# Side-chain edits in a minibinder against TusD

The target is the sulfurtransferase complex subunit TusD from Gammaproteobacteria.

Target sequence: DADHGVQAVALDQLAPGGGQVELRLFFYQDGVHSASANVVSGQDEFDLPAAWRELVERNGLDAVVCIAAALRRGVLNAEEAERYGRPGANLGAPWELSGLGQLHEAAQSADRLVCFGGDR

Starting binder sequence: MKKKKKIKIVIAVLGSDGKAAAEELKGLKLKNFDYIPGKDPSEIMKIAYDFLSELLKNKSEDDFKKVIKKVKKAAKKSQ

Folding the sequences together gives this model.
Amino acid sequence: DADHGVQAVALDQLAPGGGQVELRLFFYQDGVHSASANVVSGQDEFDLPAAWRELVERNGLDAVVCIAAALRRGVLNAEEAERYGRPGANLGAPWELSGLGQLHEAAQSADRLVCFGGDR
Amino acid sequence: MKKKKKIKIVIAVLGSDGKAAAEELKGLKLKNFDYIPGKDPSEIMKIAYDFLSELLKNKSEDDFKKVIKKVKKAAKKSQ
């Protein structure tokens, strides 16, 4: 078994003696493109979509892509592509599609909210 | 003996018009809100990636405070 000696780091287990941190990651608006398998980086450019995927997978992060924003921008998993009769999916594991309500609920119950967005 | 509590951190990666969405989210949460600006969608995604990458190396609340302070300082200089 290739996974015997390798364990994903649990989000709620951090340095001894300090408070545990639980991370929830949400992608909304144009941020949903971070999760698309169809974004092509230039040959000599940092491959940010691949890097995001690797970061989420390696750390076992809870990463949610807002479904309404994703669909509006052509980012679909297999279920949504079939539901809307589209040629193919460009979103898969580790990314999860869910409603904006999940982000709203998470923000209300969180100790800290950090947003990354435009400068205007 | 003090009780340990789990610190829940929500990270939202938005788009160019993220301020309006962030203000709506801020209205739902009344404490501990940070908004980190970027010039365009690519920079926004990279800044968020770098922040999370750094946070995950250290994995503590004290390190979160250091990393967020560093990112906010860098964002102000770029404006």

All structures and outcomes described here are computed predictions, and none has been tested by experiment.

## L25F and D62E

If the binder takes on L25F and D62E, its engagement with the target is predicted to improve over the starting design. In the binder's first helix, Leu25 lies against target Leu103 and His104. Phe25 keeps both and also reaches target Leu113 and Cys115, although binder Ala22 gives up its contact with the latter. Binder position 62, in the third helix, has no lasting contact as either aspartate or glutamate. The ring's wider nonpolar coverage may help in this setting, but neither edit is tested alone. Both are carried forward, and this variant becomes the incumbent, the best design so far.

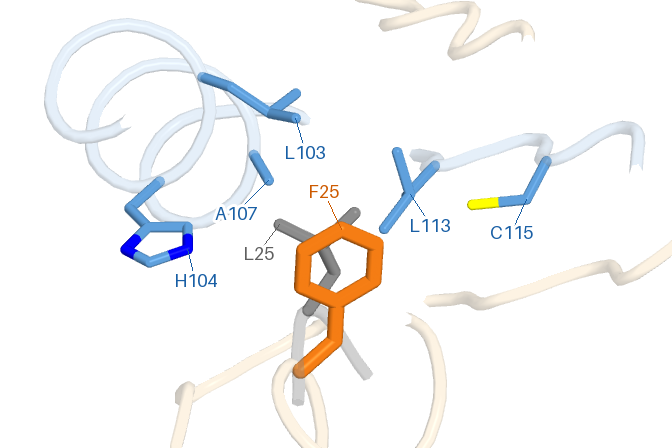
The L25F edit, with the old side chain in gray, the new one in orange, and target Leu103, His104, Ala107, Leu113 and Cys115 in blue. Throughout, dashed lines are the polar contacts of just the one model drawn; the text counts only contacts that most of the models share.

## S60I

Carrying S60I, the binder matches the incumbent in predicted binding. Ser60, in a binder loop, only grazes target Gln20 and Val21, and isoleucine finds no steady partner. A larger hydrophobic group generally helps when it can be buried, and the target apparently offers it no such site here. The edit is not kept.

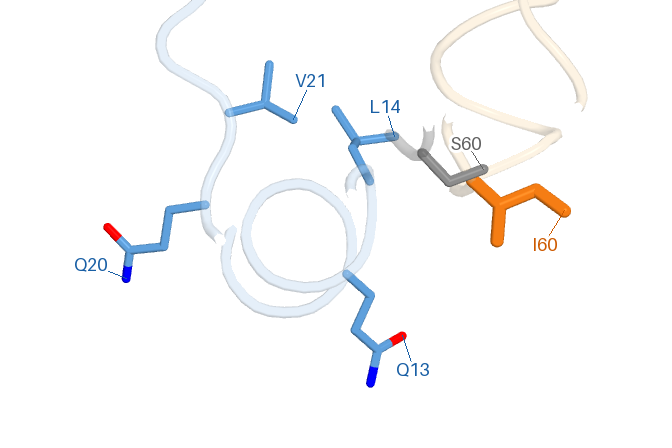
The S60I edit with target Gln13, Leu14, Gln20 and Val21.

## I9H

Predicted binding worsens with I9H. Ile9 belongs to the binder's first strand, forming backbone hydrogen bonds with target Glu22 and Arg24 while its side chain meets target Val21, Leu23 and Arg112. Histidine retains all of these except the contact with Leu23. A flat, polar imidazole is probably a poorer partner for this leucine than a branched hydrocarbon. The incumbent keeps Ile9.

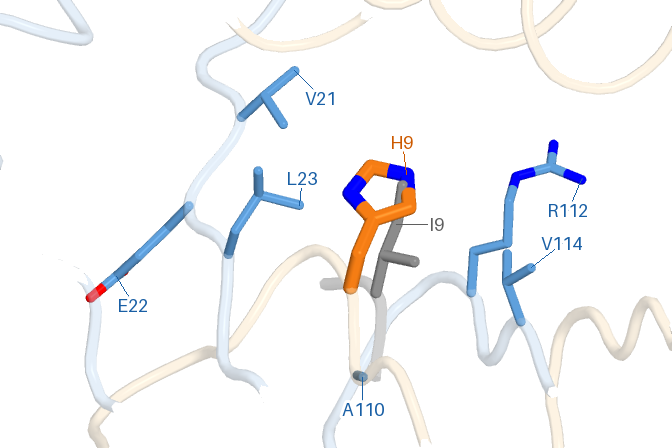
The I9H edit among target residues including Val21, Leu23, Arg112 and Val114.

## Y35F

The Y35F variant is expected to bind about as well as the incumbent. In the binder's second strand, Tyr35 rests against target Cys115, Gly117 and Gly118 and hydrogen-bonds to the Gly118 backbone. Phenylalanine, which lacks the hydroxyl, loses both interactions with Gly118 but keeps the other contacts. The ring therefore seems sufficient, though with nothing gained the binder retains Tyr35.

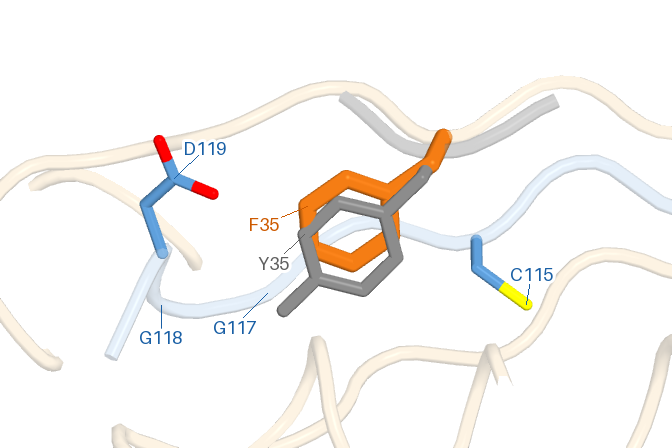
The Y35F edit beside target Cys115, Gly117, Gly118 and Asp119.

## I11H and F25Y

The binder bearing I11H and F25Y falls far below the incumbent in predicted binding. Binder Ile11, in the first strand, contacts target Leu25, Val114 and Phe116. Histidine preserves the backbone bonds to target Arg24 and Phe26, but its side chain meets target Leu23 and Leu25 and no longer reaches Val114 or Phe116. At binder position 25, tyrosine exchanges target Cys115 for Ala107.

Both edits bring polar groups into largely nonpolar surroundings. Burying histidine among the target's hydrophobic strand residues is a plausible cause of the decline, but the pair does not separate the two effects. Both edits are discarded.

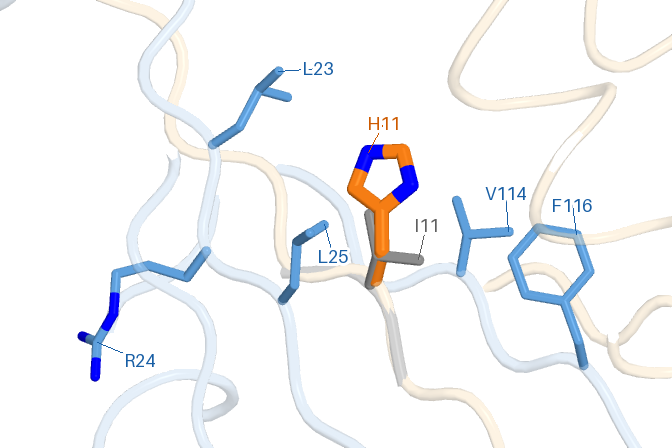
The I11H edit with target Leu23, Arg24, Leu25, Val114 and Phe116.

## M45A

If the binder takes on M45A, its modelled engagement with the target is preserved. Met45, in the binder's second helix, touches target Ser34, Leu48, Pro49 and Trp52. Alanine gives up this packing and keeps only the hydrogen bond from its backbone to Trp52. The methionine side chain thus appears to add little on balance, despite its reach. The incumbent stands.

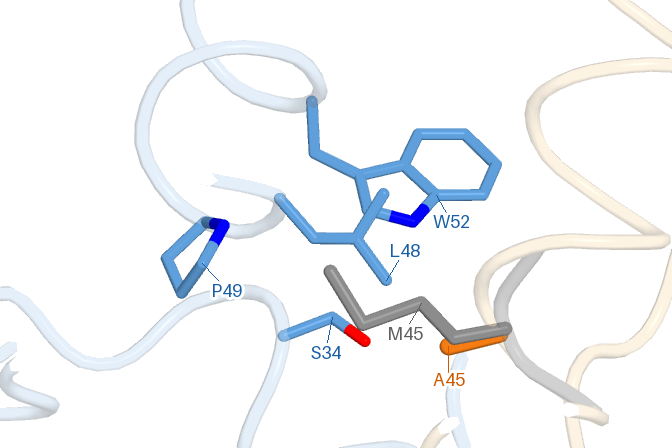
The M45A edit near target Ser34, Leu48, Pro49 and Trp52.

## I47L

With I47L, the binder is predicted to equal the incumbent. Isoleucine and leucine at this site in the second helix both lean against target Phe116. They have the same size and similar hydrophobicity, and the aromatic partner seems indifferent to where the chain branches. The binder keeps Ile47.

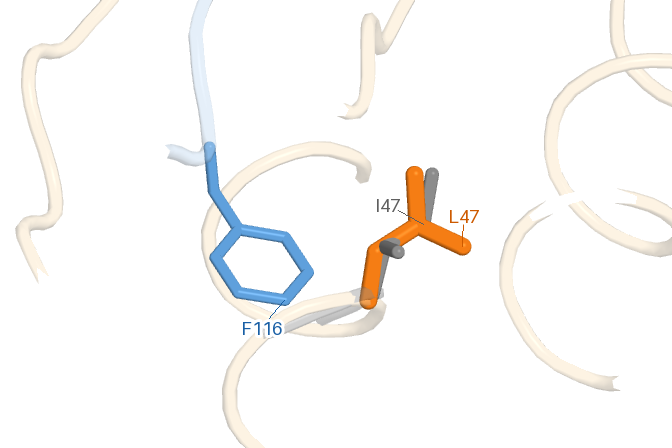
The I47L edit beside target Phe116.

## P37T

Predicted binding improves with P37T. Pro37, in the loop after the binder's second strand, makes only glancing contact with target Gly117. Threonine forms hydrogen bonds to the backbone of target Gly117, Gly118 and Asp119. This glycine-rich stretch offers mainly peptide groups, which a hydroxyl can engage and a proline ring cannot.

Other contacts shift as well: binder Leu14 and Ser16 gain hydrogen bonds to target Asp30, and binder Phe25 reaches target Tyr28, while binder Gly15 loses its bond to target Gln29. The gain belongs to this single edit, and probably reflects the new bonds, some release of proline's constraint on the loop, or both. The variant becomes the incumbent.

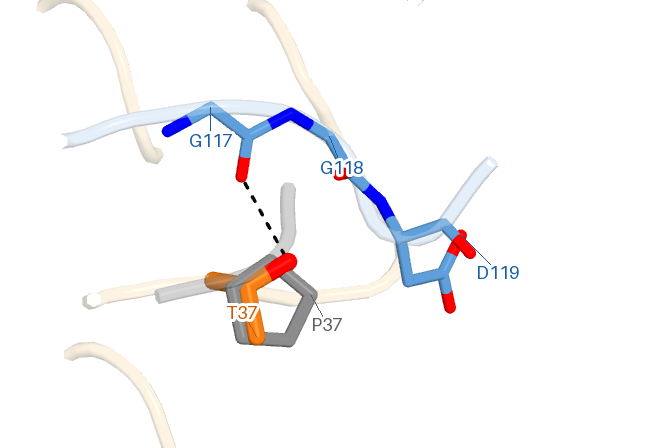
The P37T edit alongside target Gly117, Gly118 and Asp119.

## I9F

The I9F variant is expected to bind less avidly than the new incumbent. Like histidine, phenylalanine maintains the first strand's backbone pairing and its contacts with target Val21 and Arg112, yet loses target Leu23. Binder Lys59 and Glu61 also lose backbone bonds to target Val21 and Gly19, respectively. Since a nonpolar ring is unfavorable too, shape offers a better common explanation than polarity. Ile9 remains in the binder.

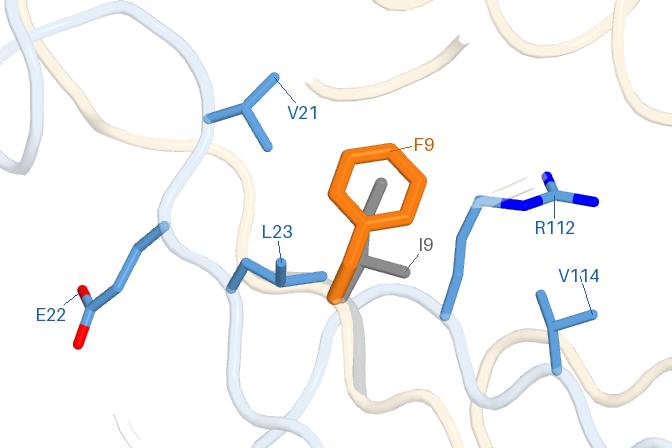
The I9F edit with target Val21, Glu22, Leu23, Arg112 and Val114.

## S16L

The binder bearing S16L performs like the incumbent in the predictions. Ser16, in the loop following the binder's first strand, hydrogen-bonds to target Asp30. Leucine cannot supply that side-chain bond and merely brushes target Asp30, Gly118 and Arg120. This suggests that the serine's bond, which appears with P37T, is not the main source of that improvement. S16L is not adopted.

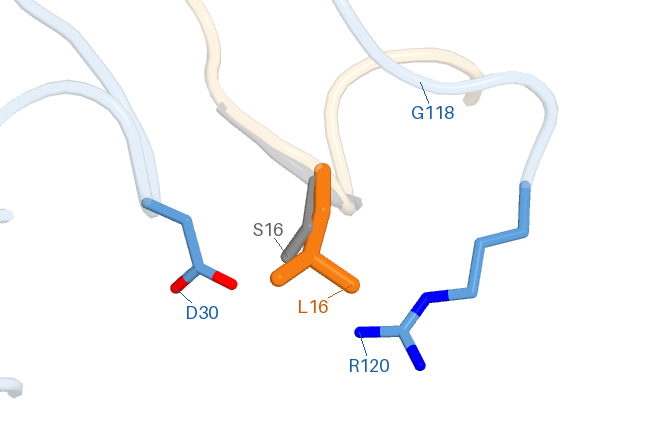
The S16L edit near target Asp30, Gly118 and Arg120.

## I7L and F25V

If the binder takes on I7L and F25V, its engagement is expected to be unchanged. In the binder's first strand, Leu7 keeps the backbone bonds to target Gln20 and Glu22 and the contact with target Asp111, and adds target Val21. The smaller binder Val25 retains target Leu103 and Leu113, loses target Tyr28, His104 and Cys115, and bonds through its backbone to target Gln108. Binder Glu24 meanwhile picks up target Tyr28. Either the new interactions compensate or the ring matters less than its contacts suggest. Neither edit is kept.

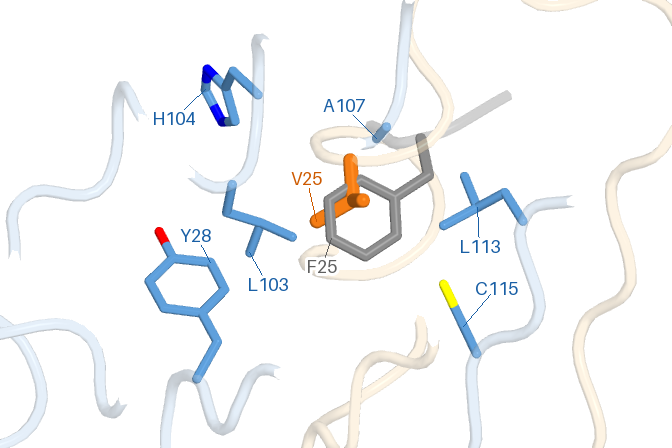
The F25V edit among target Tyr28, Leu103, His104, Ala107, Leu113 and Cys115.

## K5E and S16L

Carrying K5E and S16L, the binder is level with the incumbent in computed binding. Near the binder's amino terminus, Lys5 scarcely reaches target Gly19 and Gln20, and glutamate has no persistent contact, so the charge reversal presumably has little to act on. Binder Leu16 again forfeits the serine's hydrogen bond, this time settling against target Asp30. The incumbent is retained.

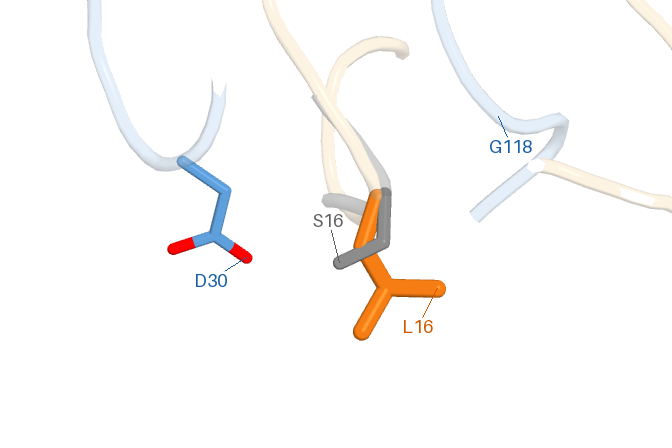
The S16L edit beside target Asp30 and Gly118.

## I11V

Predicted binding holds with I11V. Valine reproduces isoleucine's backbone bonds to target Arg24 and Phe26 and its packing with target Leu25 and Phe116. Both residues are nonpolar and beta-branched, which suits a strand, and that shared character may matter more here than one carbon of length. The binder nevertheless keeps Ile11.

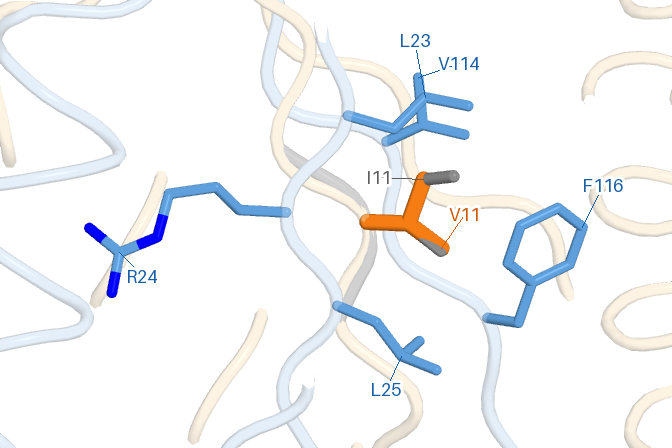
The I11V edit with target Leu23, Arg24, Leu25, Val114 and Phe116.

## F25D and N32D

The variant with F25D and N32D is predicted to bind about as well as the incumbent. Binder Asp25 replaces all of the ring's packing with hydrogen bonds to target Tyr28 and His104, both able to donate to a carboxylate. In the binder's second strand, Asn32 touches target Arg112 and pairs with the backbone of target Leu113, whereas Asp32 has no stable contact.

The new polar bonds, along with binder Leu28 reaching target Leu103, may offset some of the loss, but the contacts do not fully explain such tolerance. Neither edit is carried forward.

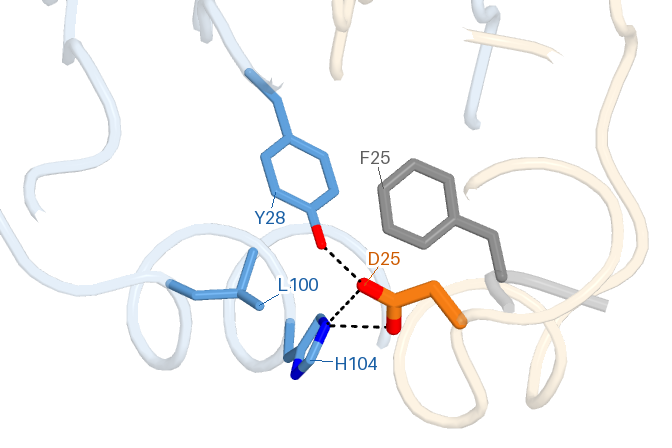
The F25D edit with target Tyr28, Leu100 and His104, the old binder superimposed on the new pose.

## F51M and L55I

The binder bearing F51M and L55I is modelled as comparable to the incumbent. Both sites lie in its second helix. Binder Phe51 contacts target Val114 and Phe116, of which methionine keeps only Phe116. Binder Leu55 sits against target Val21 and Leu23, which isoleucine only skims. Both replacements remain hydrophobic, and other packing may compensate, since binder Ile11 gains target Val114 and binder Met45 gains target Phe116. The incumbent is unchanged.

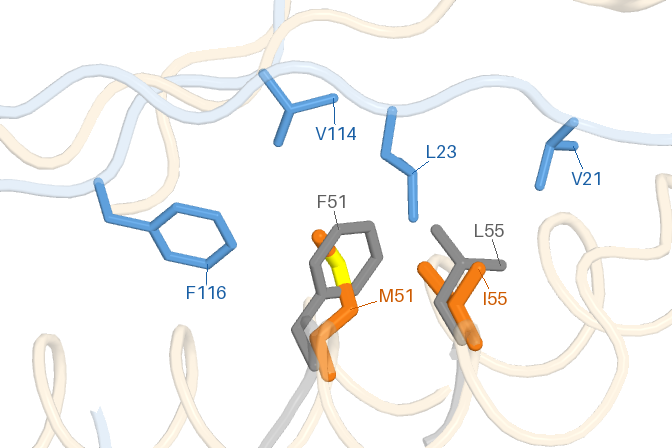
The F51M and L55I edits with target Val21, Leu23, Val114 and Phe116.

## K29G

If the binder takes on K29G, its predicted engagement is maintained. Lys29, in the loop after the binder's first helix, has only marginal contact with target Gln108, and glycine has none that persists. Nearby, binder Phe25 loses target Tyr28 and Cys115 with no evident net cost, again suggesting an accommodating region. The edit is not kept.

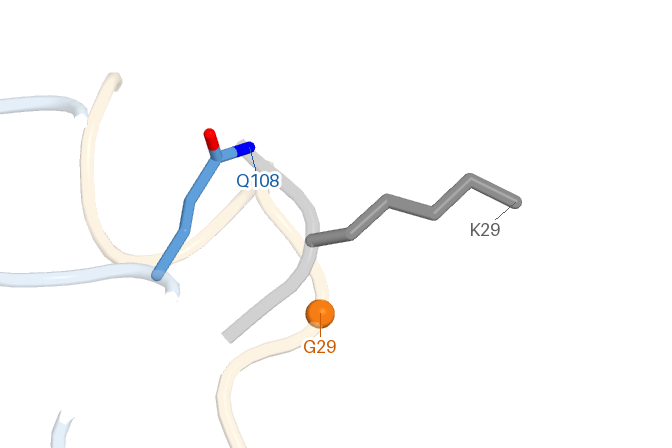
The K29G edit near target Gln108.

## The resulting design

The best design overall carries L25F, P37T and D62E. Its predicted binding is far better than that of the starting design, and its interface is modelled with confidence.

Final binder sequence: MKKKKKIKIVIAVLGSDGKAAAEEFKGLKLKNFDYITGKDPSEIMKIAYDFLSELLKNKSEEDFKKVIKKVKKAAKKSQ

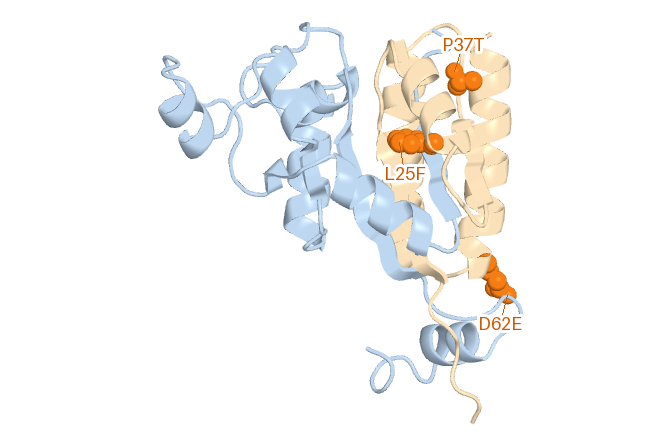
The final complex, with the target in pale blue, the binder in pale orange, and the side chains changed by L25F, P37T and D62E as orange spheres.

## What TusD wants from a binder

The predictions favor an interface built on backbone pairing and nonpolar packing. Binder residues 7 to 13 run between target segments 20 to 28 and 111 to 116, and binder residues 32 to 36 pair with target residues 113 to 117. Within the first strand, branched aliphatic side chains are favored: isoleucine at position 9, where it reaches target Leu23, and isoleucine or valine at position 11. At binder position 37, threonine is preferred to proline, probably because it can hydrogen-bond to the backbone of the target's glycine-rich tail. This is the only gain traced to a single edit.

The binder's second helix supplies a hydrophobic face, with Ile47 and Phe51 against target Phe116 and the untested Tyr49 and Leu52 against target Trp52 and Leu55. Other nonpolar residues are tolerated at binder positions 45, 47, 51 and 55, and position 35 does not need its hydroxyl. Phenylalanine at binder position 25 is favored over leucine when paired with D62E, but it is not essential, since variants with valine or aspartate hold level alongside their companion edits.

The edits tried at binder loop positions 5, 16, 29 and 60 bring no predicted benefit. What the predictions argue against is a ring at binder position 9, whether polar or nonpolar, and above all the combination of histidine at position 11 with tyrosine at position 25.